The target was SgcB, a putative phosphotransferase enzyme IIB component from Escherichia coli.

Its sequence was: MKKILVACGTGMSTSTMIAHKLQEFLTEQGISATTAQCCLNEIPLNCNGMDLIVTSMRTNSDYGIPTLNGAALLTGINDDALKQQIKALLTQ

The starting design, a helical minibinder of 66 residues, was: SRRREKIERFVRNFREHKRWFERRGFSRSFTREFFRELAFEILGELFDDDDDDVEEVIREIRRELD

This is the structural model for those sequences.
């Protein structure tokens, strides 16, 4: 079971949608995963034990865990490339 | 054009997201928060700070919220 931390900066609505899109895609790919949500400033407190961090916007921080900008899941623009990155990181 | 295609994709995806929130019983204020985050934090970077493209997207999404 893979564990993904979804983080956003301003509210819970974008992380809720990112988590939905992630579960939809990973279910289609047969990858068992759970998601948790937090604010960007809470990532250091919540990232231990996570396999992947997906954010609603670009971040320059290094949390010691693979981190991707998930904005494409919200916009639908270039989201195929992001989905392949997520799959690759979770199946390595 | 490729920019108009990006605008159309964005609006289509926003419409799908709005419907998903509605089916789950989320409030209109939750959906407006979603739009606000996209508009102020993401759209500018996505459209290279092209104010005309951003304004067109905002107009289309405001129509969806009304």
């Amino acid at each position: 079971m893979k564990k993904i931390l979804v983080a956003c900066g301003t509210g819970m609505s974008t992380s809720t949608m990112i988590a939905h899109k992630l579960q939809e895609f990973l279910t289609e790919q047969g990858i068992s995963a759970t998601t948790a949500q937090c604010c960007l400033n809470e990532i250091p407190l919540n990232c231990n034990g996570m396999d992947l961090i997906v954010t609603s916007m670009r971040t320059n921080s290094d949390y010691g865990i693979p981190t991707l900008n998930g904005a494409a899941l919200l916009t639908g623009i270039n989201d195929d490339a992001l989905k392949q990155q997520i799959k690759a990181l979770l199946t390595q | 054009s490729r920019r108009r295609e990006k605008i159309e994709r964005f609006v289509r995806n926003f419409r799908e997201h709005k419907r998903w929130f509605e089916r789950r019983g989320f409030s209109r204020s939750f959906t407006r928060e979603f739009f606000r985050e996209l508009a102020f934090e993401i759209l500018g970077e996505l459209f290279d700070d092209d104010d005309d493209d951003v304004e067109e997207v905002i107009r289309e999404i405001r129509r969806e919220l009304d």

The site on the target ran from a polar stretch, G9 to T14, past M17 and H20 to a largely nonpolar patch of A71, L74, T75 and I77, with S56, M57 and R58 alongside. Every structure here, like every gain, loss or tie, was computed rather than measured. Each mutant was built on the best design so far, the incumbent, and compared with it. Mutations always refer to the binder.

We began with F10L/H17T/F21S/F34Y, which basically pushed predicted binding nowhere, so the starting design stayed. Binder L10 and Y34 kept the old contacts. Binder T17 still touched target M17 but lost target K21 and a hydrogen bond to the target's L74 backbone, while binder S21 let go of M17. Those contacts seemed dispensable, at least in this combination.

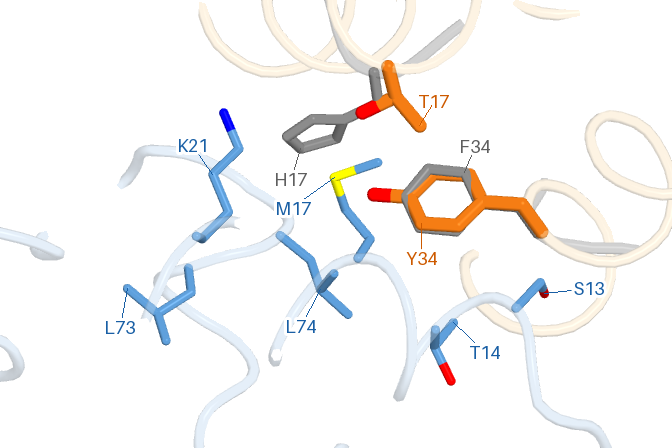
F34Y and H17T are shown near target S13, T14, M17, K21 and L74, with old side chains gray, new ones orange and target residues blue. Only one of the repeated predictions is pictured each time, with dashes for its possible hydrogen bonds; the discussion ignores those that don't recur across predictions.

With F10V/E45D, the binder was expected to bind more tightly, and this became the incumbent. In its first helix, the smaller V10 gave up target T75 but kept I77, and binder R9 settled against target G76 and I77. In its second helix, D45 preserved the salt bridge to target R58 with a shorter side chain. Either substitution might have improved the fit.

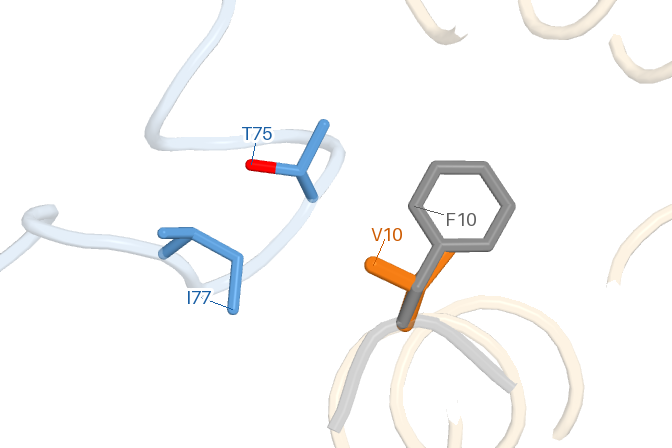
F10V is shown beside target T75 and I77.

K6N/T31I/E33Q slightly favored modelled binding and was carried forward. Binder N6 lay against target I77 as lysine had, binder I31 made no lasting contact, and binder Q33 only grazed target S13, which glutamate had rested on. Elsewhere, binder N13 gained a hydrogen bond to the target's T75 backbone, a possible source of the small gain.

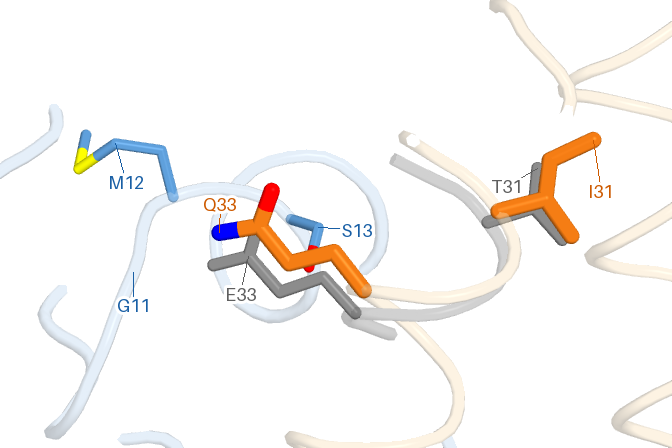
E33Q and T31I appear with target G11, M12 and S13.

S29A/I42V/L46A/E55Q nudged predicted binding slightly downward and was dropped. Binder V42 still met target A71 and L74, and binder positions 29 and 55 stayed off the target. Alanine at 46, however, lost leucine's contact with target I77 and hardly reached T75. Thinner nonpolar cover may have cost a little, though that mutation was not isolated.

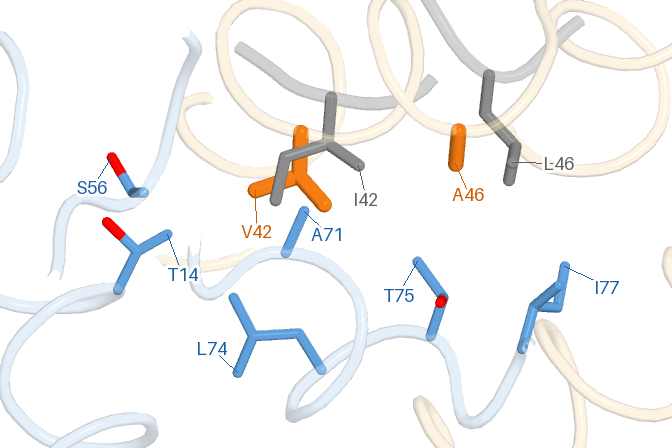
I42V and L46A are drawn with target A71, L74, T75 and I77.

With F21V/I42L, the binder was expected to bind far less tightly, and the incumbent held. Binder F21 had rested on target M17, and binder I42 on target A71 and L74. The mutant could not be placed reliably, so there were no new contacts to read. Since serine had been tolerated at 21, leucine's different branching at 42 was a suspect, but so was a poor helix former like valine at 21.

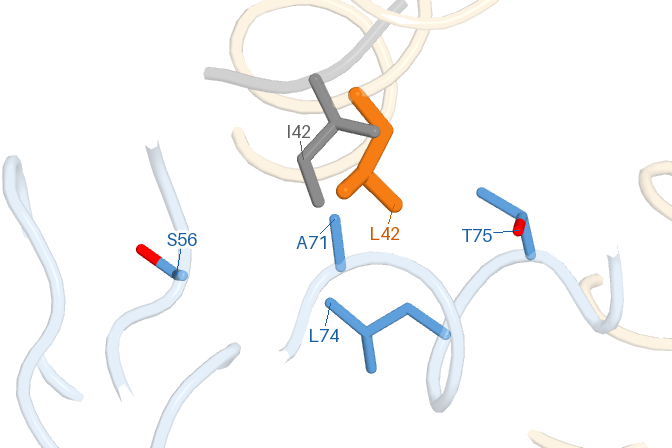
I42L is shown with target S56, A71, L74 and T75.

N6M/R9T/V10L/N13L, within the binder's first helix, strongly disfavored predicted binding and was discarded. Binder M6 and L10 kept their partners, but T9 lost arginine's hold on target G76 and I77. Binder L13, lacking a polar side chain, lost the hydrogen bond to the target's T75 backbone, and binder H17 lost its bond to target L74. Together, these changes may have loosened this edge of the interface.

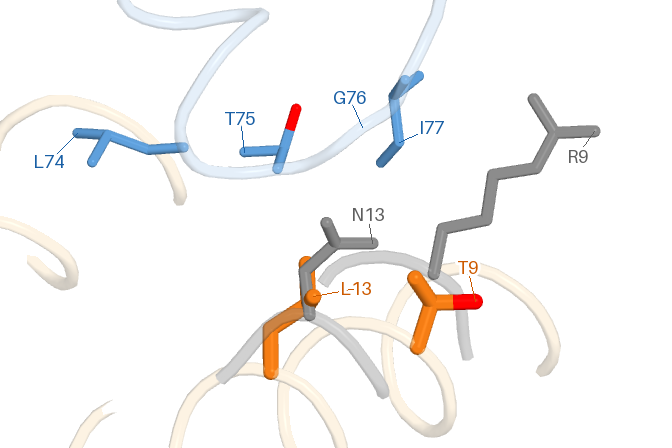
N13L and R9T appear beside target L74, T75, G76 and I77.

Basically, H17S/D51R left computed binding where it was, and the incumbent remained. Binder S17 touched target M17 without histidine's hydrogen bond to the target's L74 backbone, again suggesting that this bond was optional. Position 51, in the binder's third helix, had no stable partner on the target with either charge.

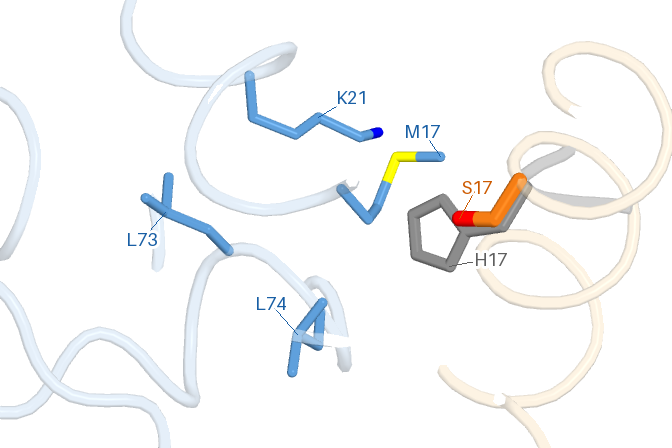
H17S is drawn with target M17, K21, L73 and L74.

With N13T/W20I/F30H/E41S, weaker binding was expected, and the mutant was set aside. Binder E41 had hydrogen-bonded to target G9, T10, T14 and S56, whose backbone and hydroxyl groups suit a carboxylate; the short serine reached only T10. Binder I20 lost tryptophan's hydrogen bond to target H20, and binder H30 merely brushed target S13, although binder T13 kept the bond to target T75. The lost polar contacts were a plausible cause.

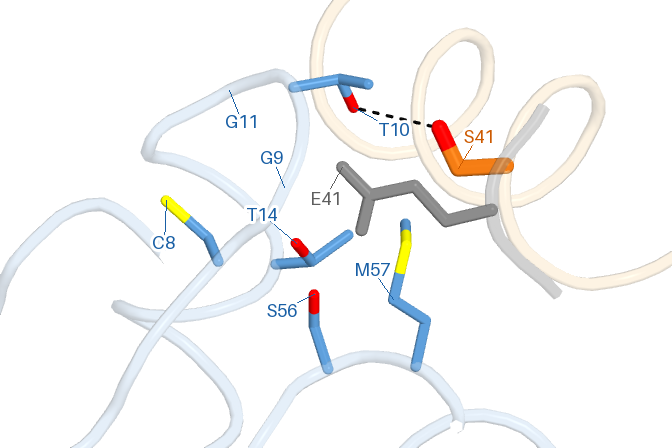
E41S is shown among target G9, T10, T14, S56 and M57.

R9L/H17S/G44V/I61M favored predicted binding and gave us a new incumbent. Binder L9 covered target G76 and I77 as arginine had, but with a nonpolar side chain that perhaps suited that patch better. Binder S17 again kept target M17 and gave up the backbone bond. Binder V44 and M61 made no steady contact, so any contribution from them was probably through the binder's own fold.

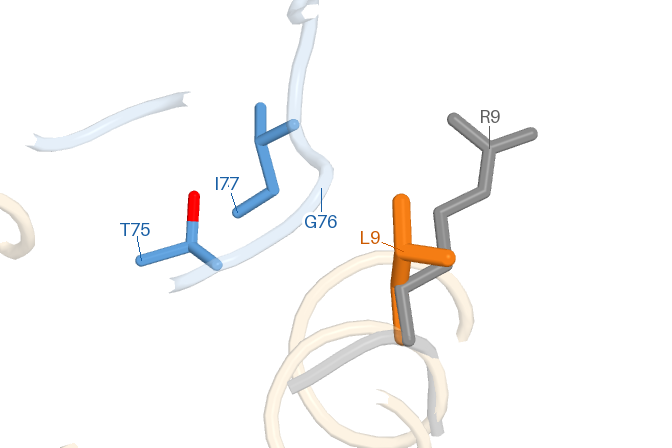
R9L appears next to target T75, G76 and I77.

S17R/D66A pushed modelled binding downward and was not kept. Binder R17 retained target M17 and added a hydrogen bond to the target's L73 backbone, but it also pressed its positive charge close to target K21. Repulsion may have outweighed the added contact, a problem that serine, threonine and mostly neutral histidine would avoid. Binder position 66 stayed clear of the target.

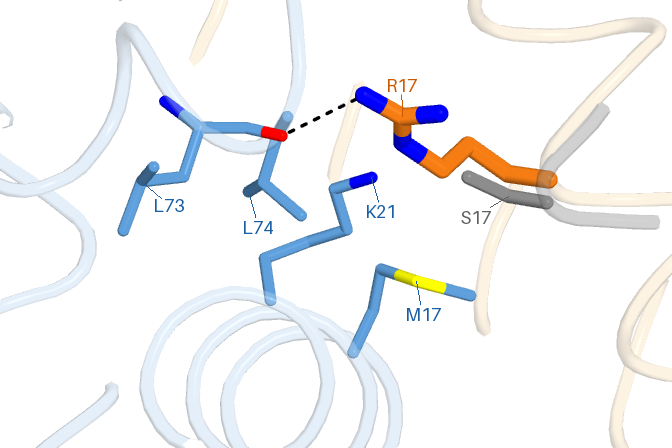
S17R is shown with target M17, K21, L73 and L74.

With F35K/I42V, the binder was expected to bind slightly more tightly, and both mutations were kept. Binder I42 had by then shifted toward the polar target residues T14 and S56, whereas valine sat on A71 and L74, a more natural match for a hydrocarbon. Binder position 35 had no steady contact either way. I42V had earlier appeared in a slight loss, so any benefit could have depended on its company.

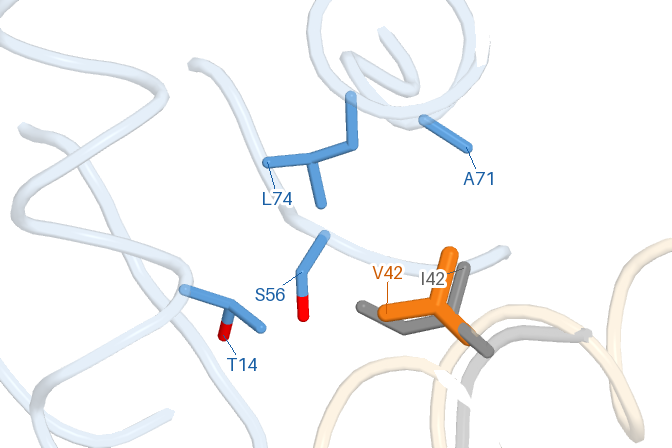
I42V is drawn with target T14, S56, A71 and L74.

N13R/S29A/F34Y/L46A had a neutral influence on predicted binding, leaving the incumbent in place. Binder R13 traded the hydrogen bond to target T75 for a salt bridge with target D79. Binder Y34 reproduced phenylalanine's contacts, A29 stayed off the target, and A46 lost what had become only a faint touch on target T75 and I77. These changes may have been small or may have cancelled.

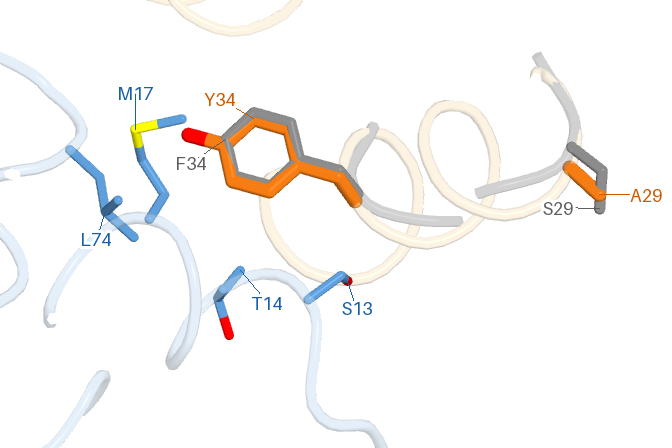
F34Y and S29A appear with target S13, T14, M17 and L74.

R24Q/R36D basically moved computed binding neither up nor down, and was not adopted. Neither binder position engaged the target steadily before or after, which fitted the lack of response to a sizeable change in charge.

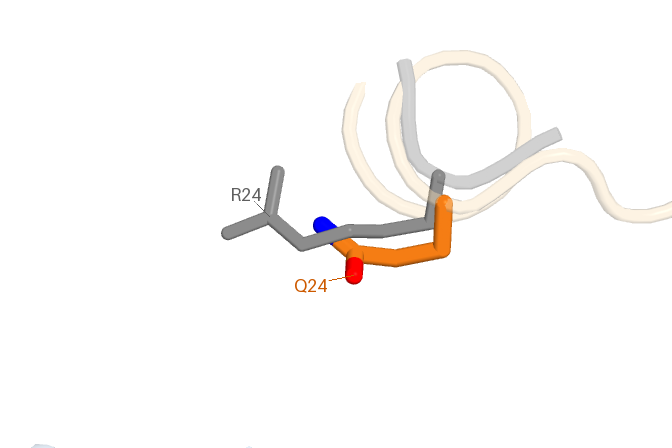
R24Q is shown with no target residue near enough to draw.

With A39V/D51R/D53A/E55Q, the binder was expected to bind more tightly, and this mutant took over. None of these positions, in its second and third helices, held a contact with the target. Binder E41 exchanged hydrogen bonds to target T10 for bonds to T14 and S56, but the contacts did not really explain the gain. Less negative charge on the third helix might have helped indirectly.

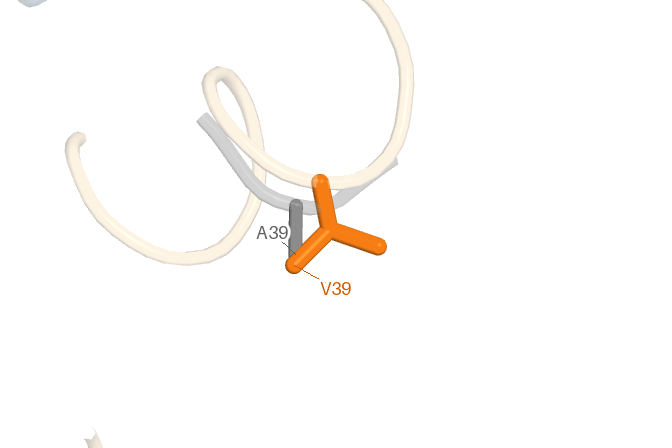
A39V is shown with no target residue within drawing range.

That incumbent was the best design overall, with predicted binding far better than at the start. It carried K6N/R9L/F10V/H17S/T31I/E33Q/F35K/A39V/I42V/G44V/E45D/D51R/D53A/E55Q/I61M.

Its sequence was: SRRRENIELVVRNFRESKRWFERRGFSRSFIRQFKRELVFEVLVDLFDDDRDAVQEVIREMRRELD

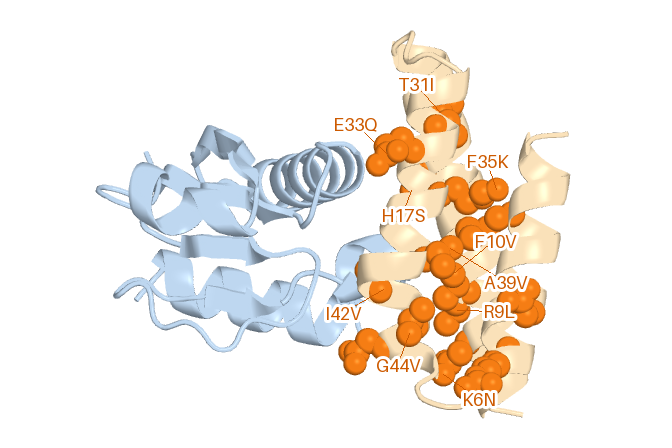
The whole final complex is shown with the target pale blue, the binder pale orange and the side chains that differ from the start as orange spheres.

So what did this target want from a binder? The predictions favored designs with glutamates at binder positions 37 and 41, bonding to the target's stretch from G9 to T14, and an acid at binder 45 facing target R58. They favored keeping binder W20 against target M17 and H20, with binder F21 and F30 nearby and an aromatic ring at 34, where phenylalanine and tyrosine both served. Over the target's patch from A71 to I77, they favored the binder's aliphatic L9, V10, L38, V42 and L46, together with a polar side chain at 13 able to bond to the target.

A small neutral residue sufficed at binder 17, where the predictions argued against a positive charge near target K21. They also disfavored pairing F21V with I42L, and combinations that stripped contacts from binder positions 9 and 13 or 20 and 41. Because the mutations always came in groups, each of these preferences remained an inference.